Biochemist: What surface does this antibody Fv cover on its target, a tetratricopeptide repeat protein from Burkholderiales?

The target is: MPTHWPAAQAGDHAGALRDAEALTRAHPTRSAGDWFNLGFLLEAAGRLADAEPAFRRALELDPKLDRAWYGLGLTLIRLHRFDDAVVALRRNTELQPMSPYGWYQLARVHMDRHEPDETLRIIRHLKGFEPKVAAQLERETGLQA

The starting binder, numbered sequentially along each chain, is: VH: EVQLVESGGGLVQPGGSLRLSCAASGFTLSDYWMSWVRQAPGKGLEWVSVIKTDGSTYYADSVKGRFTISRHNSKNTLYLQMNSLRAEDTAVYYCARQKPGDDVWGQGTTVTVSS VL: DIVMTQSPSFLSASVGDRVTITCRASQGVYEFLAWYQQKPGKAPKLLIYAADILESGVPSRFSGSGSGTEFTLTISSLQPEDFATYYCQQSADSSSYTFGQGTKLEIK

In silico complex, binder last:
Amino acid sequence: MPTHWPAAQAGDHAGALRDAEALTRAHPTRSAGDWFNLGFLLEAAGRLADAEPAFRRALELDPKLDRAWYGLGLTLIRLHRFDDAVVALRRNTELQPMSPYGWYQLARVHMDRHEPDETLRIIRHLKGFEPKVAAQLERETGLQA
Amino acid sequence: EVQLVESGGGLVQPGGSLRLSCAASGFTLSDYWMSWVRQAPGKGLEWVSVIKTDGSTYYADSVKGRFTISRHNSKNTLYLQMNSLRAEDTAVYYCARQKPGDDVWGQGTTVTVSS
Amino acid sequence: DIVMTQSPSFLSASVGDRVTITCRASQGVYEFLAWYQQKPGKAPKLLIYAADILESGVPSRFSGSGSGTEFTLTISSLQPEDFATYYCQQSADSSSYTFGQGTKLEIK
Repeated sequence: MPTHWPAAQAGDHAGALRDAEALTRAHPTRSAGDWFNLGFLLEAAGRLADAEPAFRRALELDPKLDRAWYGLGLTLIRLHRFDDAVVALRRNTELQPMSPYGWYQLARVHMDRHEPDETLRIIRHLKGFEPKVAAQLERETGLQA
Repeated sequence: EVQLVESGGGLVQPGGSLRLSCAASGFTLSDYWMSWVRQAPGKGLEWVSVIKTDGSTYYADSVKGRFTISRHNSKNTLYLQMNSLRAEDTAVYYCARQKPGDDVWGQGTTVTVSS
Repeated sequence: DIVMTQSPSFLSASVGDRVTITCRASQGVYEFLAWYQQKPGKAPKLLIYAADILESGVPSRFSGSGSGTEFTLTISSLQPEDFATYYCQQSADSSSYTFGQGTKLEIK
């Protein structure tokens, strides 16, 4: 099962974060991956308000960057902006439909929004290709699909 | 039974071309993302290409512009067209349905590029 | 491309040993990390996906951990059939599914 986030602490990322900030400042349109990496490091450092615009900048450069939709979704969850998190995570599941983790996060966010019918729909979907993840969601949520 | 069987490997001169086939049975190939992965003699695994369910295709930088992944849905067969072959393309080529919980690989077909 | 770097590249161990293999990603891959086992002349076999989910039929002595950029495959008590080469693979970039360079595990 996916580890509960934030699983990692940001203690040893300071140098990498400085380098990522300098790189994106110097070359702001070069690479969606550069902005993604900045967003990832900011989110790991707990700088959530700064992480969101970095992920969104990555998505302006490459709207099909599935890992940036995922990172944006996680950041928005931690900001308690669950409506916006659903939008980002749906985009991730459309781009990575066989990844169980985007579906897992989306199901959890629907519980945060008090939408158990949506979570049940996702659990039923996961049973078709990720029955272990579906079973974990049933245990965690108390729902039976 | 779910199975993937590669064919079409062989000996080819540098600059030559070769088409690999991967016959799928037990499932509908176009319902899944399908990959080619290669392994040079004594070396590690190298991802080569993927075709997604919507028909979009992606390639490793080492083969981009030379290799083309495709499928024929009524034949349930995946292809890799390899052009402008180089010695470093020498490898065993696997086709794979990389689906967590249901991963399927062929046994591979060998391509040797040598003069 | 996201570069995946395994450590060590080569490992010698005895039956019964606890073995740890690490994989580092050049960019964040979250939990989108798989571990494969490959024996000579055979296709790779999936062991672990989503960083820590054991594939069906894989012995419980195998485990995975980590997230983000650092990941670990552990074999808690090495068996004779575990001598193989191990690869990590990221799927966070759905346009470039890069593998680590591999870790060859040999009998001491």

Structural biologist: A mostly helical one. The light chain covers an aromatic patch, including target F36, F40, Y70 and Y101, and the charged target pair D66 and R67. The heavy chain meets target L95 through M98, and F129. Every structure and outcome here is inferred from computation rather than measured.

Biochemist: The starting design is our template. Heavy-chain W33 rests on target L95, Q96 and P97, and light-chain Y30 on target F36, F40, Y70, G71 and L74. Is binding diminished in a candidate with W33H and Y30L?

Structural biologist: Yes, predicted binding is greatly diminished, and the antibody cannot be placed reliably. Both side chains shrink, perhaps sacrificing packing, but either could be responsible.

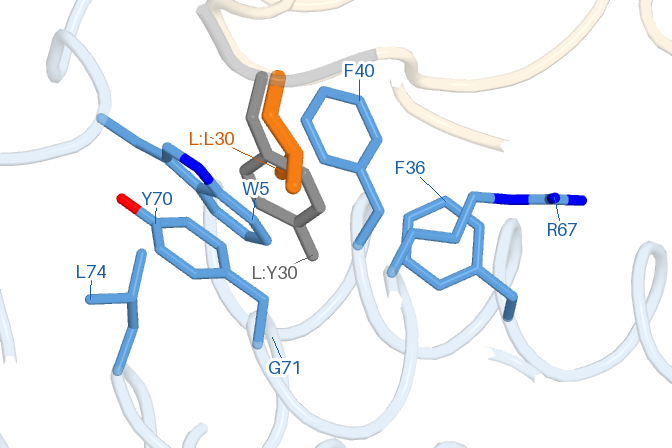
Light-chain Y30L is shown near target F36, F40 and Y70, with the old side chain gray, the new orange and target residues blue. Dashes in these pictures mark polar contacts in a single prediction; the discussion ignores those that don't recur across predictions.

Biochemist: Light-chain Y30 sits on that aromatic patch, and its neighbor E31 against target Y101. Would Y30Q with E31D compromise the binder's hold?

Structural biologist: Yes, the predicted hold is severely compromised, with no trustworthy arrangement. Glutamine may cover the patch poorly, or the shorter aspartate may fall short.

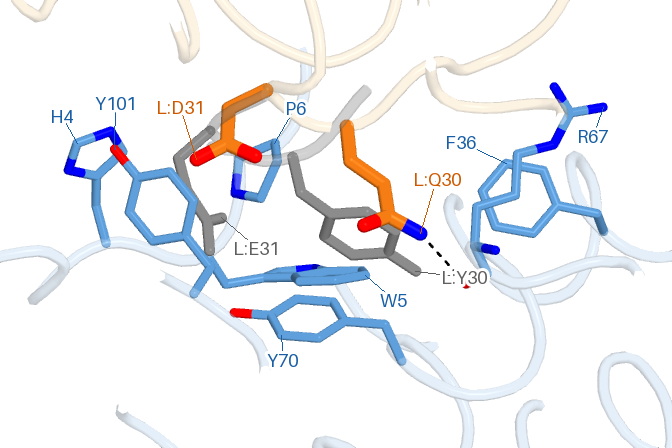
Light-chain Y30Q and E31D appear with target F36, Y70 and Y101.

Biochemist: Light-chain F32 lies against target Y70 and Y101, while light-chain I53 grazes target K132. Would F32M with I53T mature affinity?

Structural biologist: Yes, predicted affinity rises greatly, and this becomes the template. Methionine keeps both tyrosine contacts, while threonine has no stable partner. The antibody shifts, separating heavy-chain W33 from target L95 and P97, and heavy-chain K99 from target M98. Flexible methionine may fit the tyrosines better, but the contacts don't settle which change helps.

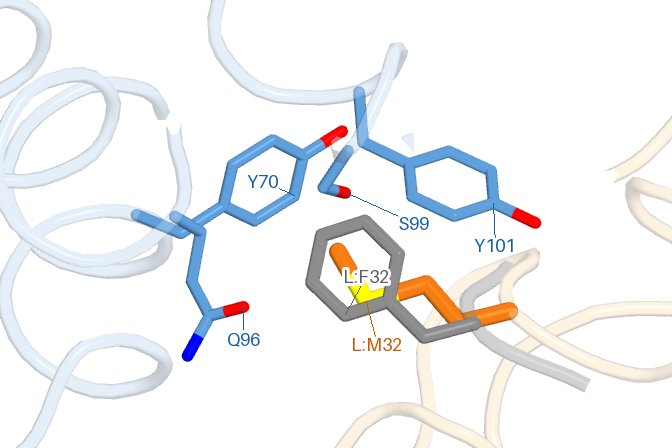
Light-chain F32M is drawn beside target Y70 and Y101.

Biochemist: Light-chain Y30 now touches target F36, F40, Y70 and L74; light-chain Y97 has no consistent target contact. Is Y30L with Y97D an upgrade?

Structural biologist: No, a large predicted downgrade, with the placement uncertain. Leucine may be a poor substitute for the ring, though the aspartate could also disturb the antibody's own loop.

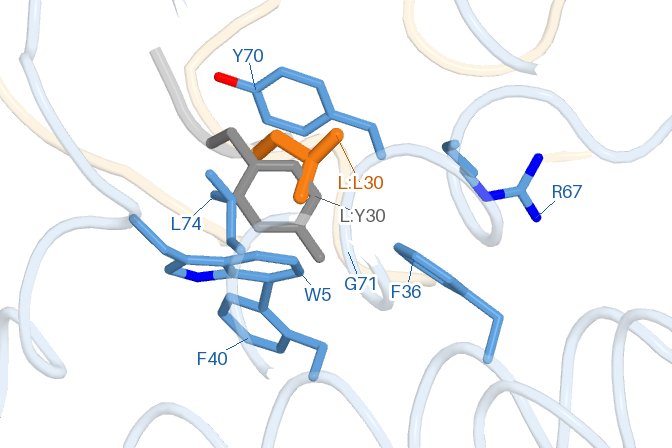
Light-chain Y30L is shown among target F36, F40, Y70 and L74.

Biochemist: Heavy-chain D31 skims target M98. Is binding diminished if D31E accompanies light-chain Y30N, at the aromatic patch?

Structural biologist: Yes, modelled binding drops sharply, and no convincing complex emerges. I suspect the small, polar asparagine more than the conservative change at the edge.

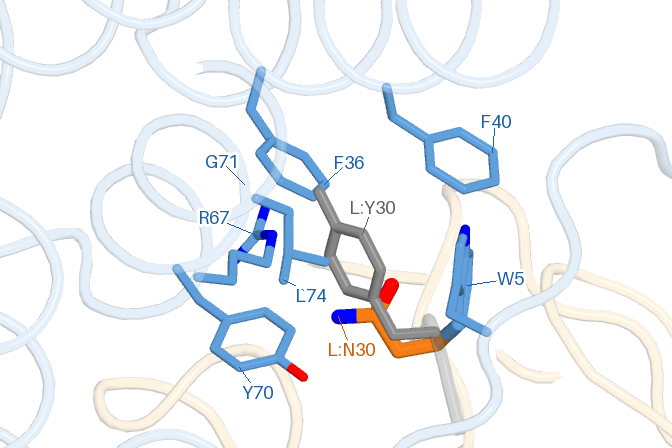
Light-chain Y30N appears with target F36, F40 and Y70.

Biochemist: Light-chain Q27 touches target N37 and hydrogen-bonds to target R67. Would Q27E, with light-chain Y30D on the aromatic patch, compromise the hold?

Structural biologist: Yes, the hold is expected to suffer badly, and the geometry is unresolved. Burying a carboxylate among hydrophobic rings probably costs more than any attraction between glutamate and arginine returns.

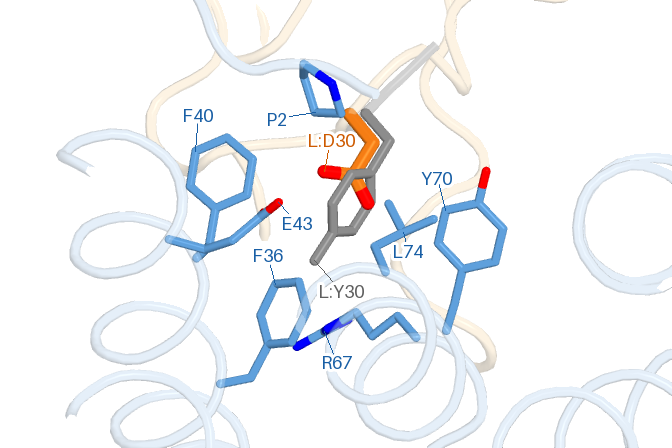
Light-chain Y30D is overlaid on the template's pose near target F36, F40 and Y70.

Biochemist: Heavy-chain P100 just reaches target E130, and light-chain G28 brushes target F36, N37 and F40. Would P100K with G28I count as affinity-maturing?

Structural biologist: No, it erodes predicted affinity heavily. Lysine meets target Y101; isoleucine presses against the glycine's neighbors and makes a backbone hydrogen bond to target R67. But the antibody moves, and despite other new hydrogen bonds, light-chain D93 loses its salt bridge to target R67. That loss may outweigh the gains.

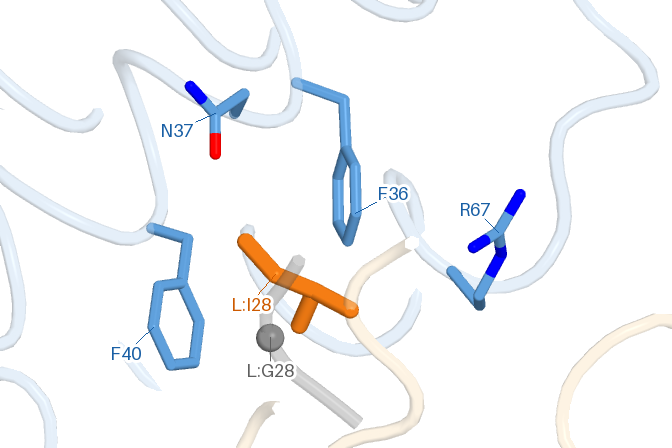
Light-chain G28I is drawn with target F36, N37, F40 and R67.

Biochemist: Beside that salt bridge, light-chain S94 hydrogen-bonds to target D66 and Q96. Is light-chain D93E with S94R an upgrade?

Structural biologist: No, a steep computed downgrade, without a dependable structure. The charges look complementary, so the longer side chains may simply not fit.

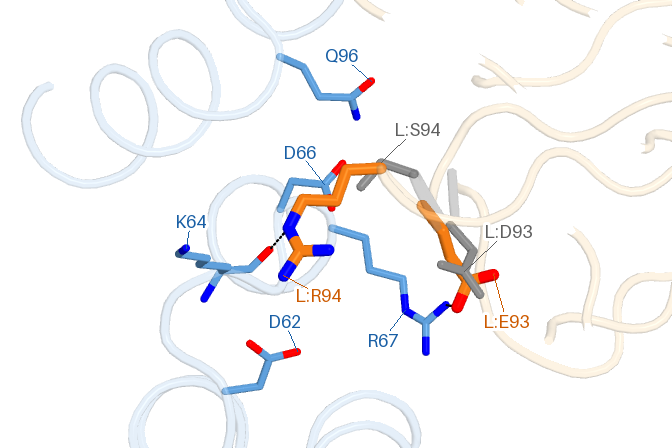
Light-chain D93E and S94R appear near target D66, R67 and Q96.

Biochemist: Is binding diminished by light-chain Y30F and D93N, at the aromatic patch and the bridge to target R67?

Structural biologist: Yes, greatly, in the prediction, which leaves the orientation doubtful. Both changes preserve shape, suggesting that the tyrosine's hydroxyl, the aspartate's charge, or both matter.

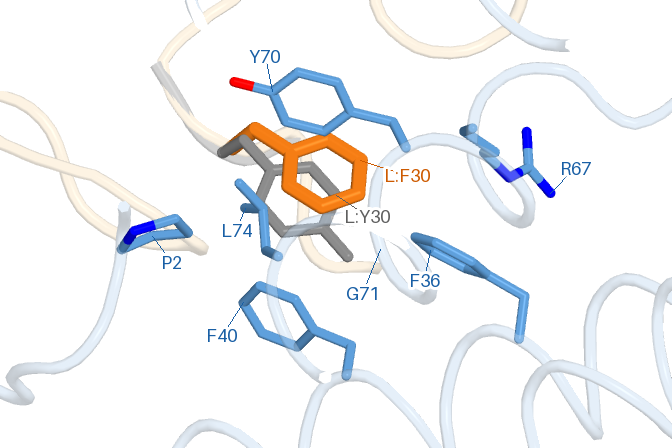
Light-chain Y30F is superimposed on the template's pose beside target F36, F40 and Y70.

Biochemist: Would light-chain D93N with S94P compromise the hold, given the original pair's bonds to target R67, D66 and Q96?

Structural biologist: Yes, the modelled hold is far weaker, with no clear placement. Asparagine cannot form the salt bridge and proline cannot donate hydrogen bonds, so either could explain it.

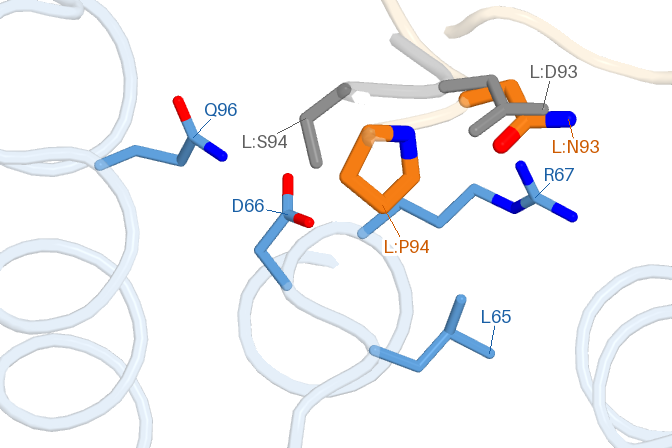
Light-chain D93N and S94P are laid onto the template's pose near target D66, R67 and Q96.

Biochemist: Heavy-chain D31 grazes target M98, while heavy-chain K99 lies against target F129 and hydrogen-bonds to its backbone. Would D31F with K99F mature affinity?

Structural biologist: No, computed affinity erodes sharply. Neither ring finds a lasting partner, and light-chain S56 loses its hydrogen bond to target K132. Phenylalanine cannot reproduce the lysine's hydrogen bond, which plausibly contributes.

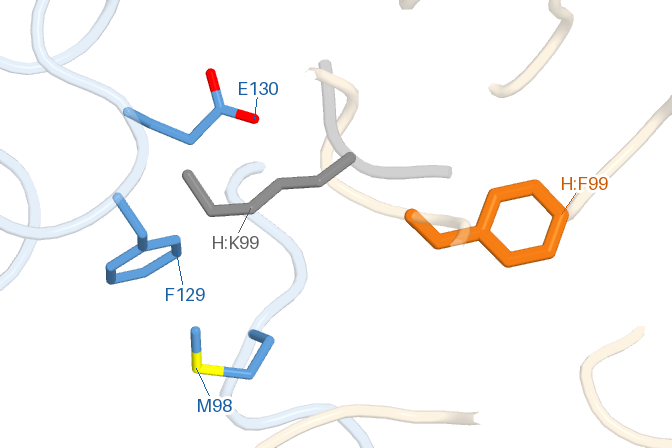
Heavy-chain K99F is shown with target M98, F129 and E130.

Biochemist: In this template, heavy-chain W33 contacts target Q96 and M98, and light-chain G28 skims target F36, N37 and F40. Is W33S with G28L an upgrade?

Structural biologist: No, a major predicted downgrade, too uncertain in structure to assign contacts. Leucine may crowd its loop, or serine may give up useful packing.

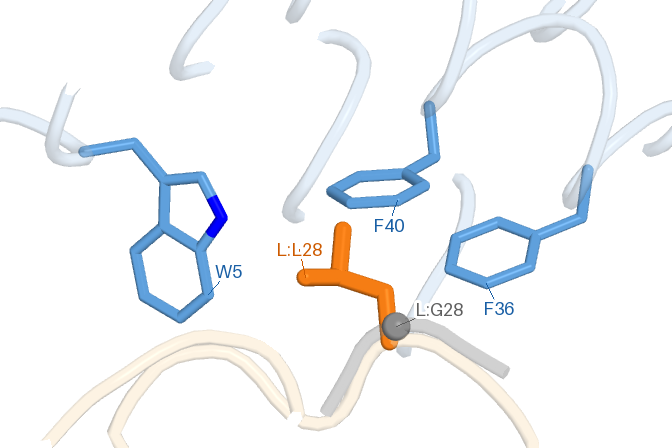
Light-chain G28L appears beside target W5, F36 and F40.

Biochemist: Light-chain S91 only brushes target Y101. Is binding diminished when S91R joins light-chain G28P, at the edge of the aromatic patch?

Structural biologist: Yes, predicted binding is much diminished. Proline settles against target F36, N37 and F40, and arginine scarcely reaches target Q96. The heavy chain gains contacts, but light-chain Q27 leaves target N37. The contacts don't explain so large a drop; lost glycine flexibility might.

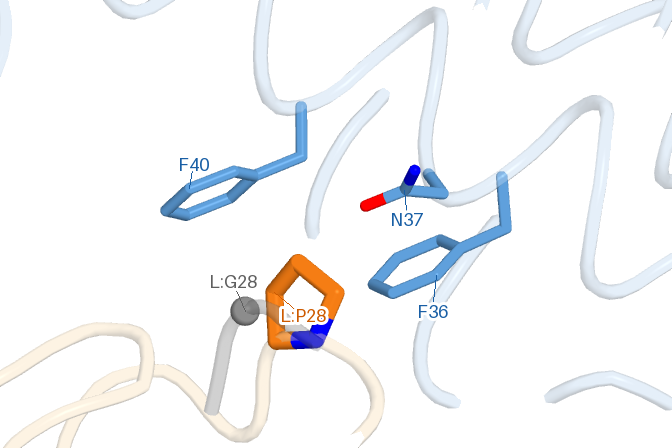
Light-chain G28P is drawn with target F36, N37 and F40.

Biochemist: Light-chain D52 has no regular target partner, and light-chain S91 has that glancing contact with target Y101. Would D52S with S91D compromise the hold?

Structural biologist: Unlikely; the predicted hold tightens, making this the template. Light-chain D91 rests against target Y101 and hydrogen-bonds to it, while the new serine stays unengaged. Heavy-chain K99 regains target M98, and heavy-chain P100 meets target S99 and P100. A carboxylate accepting the tyrosine's hydrogen bond is a plausible cause, though neither change is isolated.

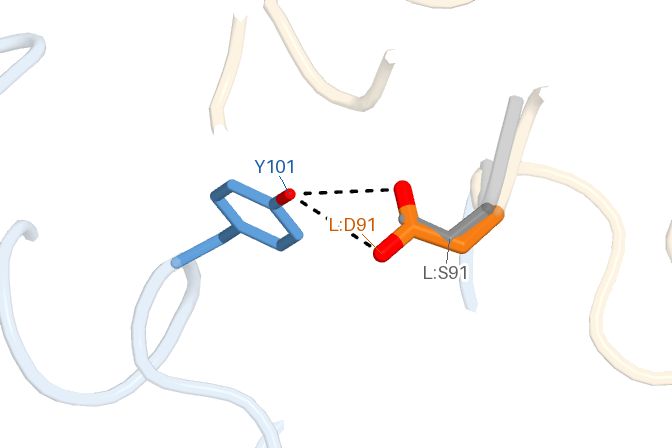
Light-chain S91D is shown beside target Y101.

Biochemist: So light-chain D91 bonds to target Y101, and light-chain D93 to target R67. Would D91E with D93F be affinity-maturing?

Structural biologist: No, predicted affinity erodes. Glutamate keeps the hydrogen bond but loses the packing; phenylalanine touches target L65 and R67 without a salt bridge. New backbone hydrogen bonds elsewhere apparently don't compensate.

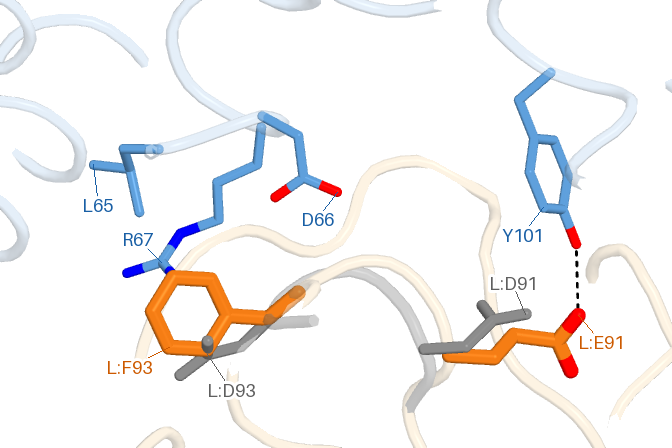
Light-chain D91E and D93F appear with target L65, R67 and Y101.

Biochemist: Heavy-chain W33 now rests on target L95 and Q96, and light-chain T53 grazes target M1. Is W33N with T53N an upgrade?

Structural biologist: Yes, a predicted upgrade, and both changes are kept. Heavy-chain N33 hydrogen-bonds to target Q96, while light-chain N53 has no persistent contact. Heavy-chain K52 gains a salt bridge to target D66, heavy-chain K99 reaches target E130, and light-chain S94 bonds to target Q96. Replacing tryptophan with a small amide may let this polar region close up, though the light-chain change could contribute.

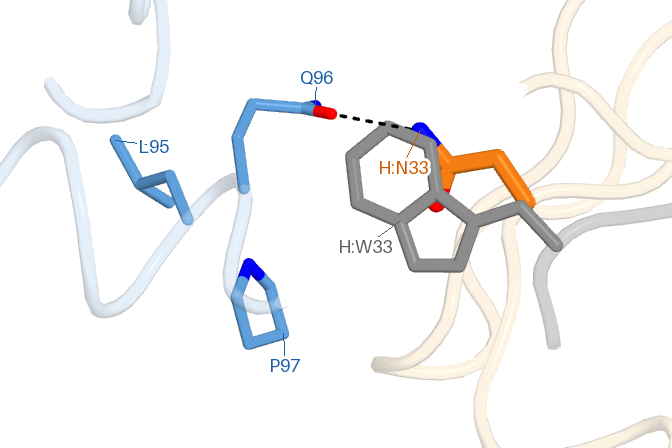
Heavy-chain W33N is drawn near target L95, Q96 and P97.

Biochemist: Which design comes out best overall?

Structural biologist: That one, predicted to bind far better than the start, with a confidently modelled interface. It carries heavy-chain W33N and light-chain F32M, D52S, I53N and S91D.

Its sequence is: VH: EVQLVESGGGLVQPGGSLRLSCAASGFTLSDYNMSWVRQAPGKGLEWVSVIKTDGSTYYADSVKGRFTISRHNSKNTLYLQMNSLRAEDTAVYYCARQKPGDDVWGQGTTVTVSS VL: DIVMTQSPSFLSASVGDRVTITCRASQGVYEMLAWYQQKPGKAPKLLIYAASNLESGVPSRFSGSGSGTEFTLTISSLQPEDFATYYCQQDADSSSYTFGQGTKLEIK

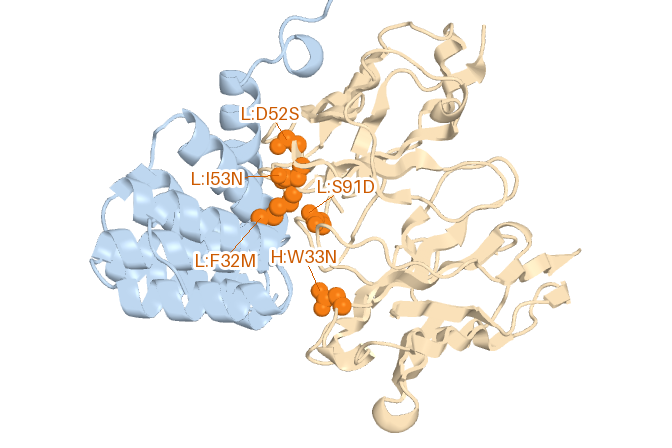
The final complex shows the target in pale blue and the binder in pale orange, with side chains that differ from the start as orange spheres.

Biochemist: What does this target want from a binder?

Structural biologist: Changes come in pairs, so individual preferences are inferences. On the light chain, the predictions favor tyrosine at 30 on the aromatic patch, flexible methionine at 32 against target Y70 and Y101, and short polar partners: aspartate at 91 for target Y101, aspartate at 93 for target R67, and serine at 94 for target D66 and Q96. On the heavy chain, they favor asparagine at 33 for target Q96 and lysine at 99 for target F129 and E130. Heavy-chain K52 and D54, never varied, add salt bridges to target D66 and K64 respectively.

The predictions disfavor replacing light-chain Y30, enlarging light-chain G28, lengthening or neutralizing light-chain D93, and putting a ring at heavy-chain 99. They tend not to reward extra packing that costs an established polar contact.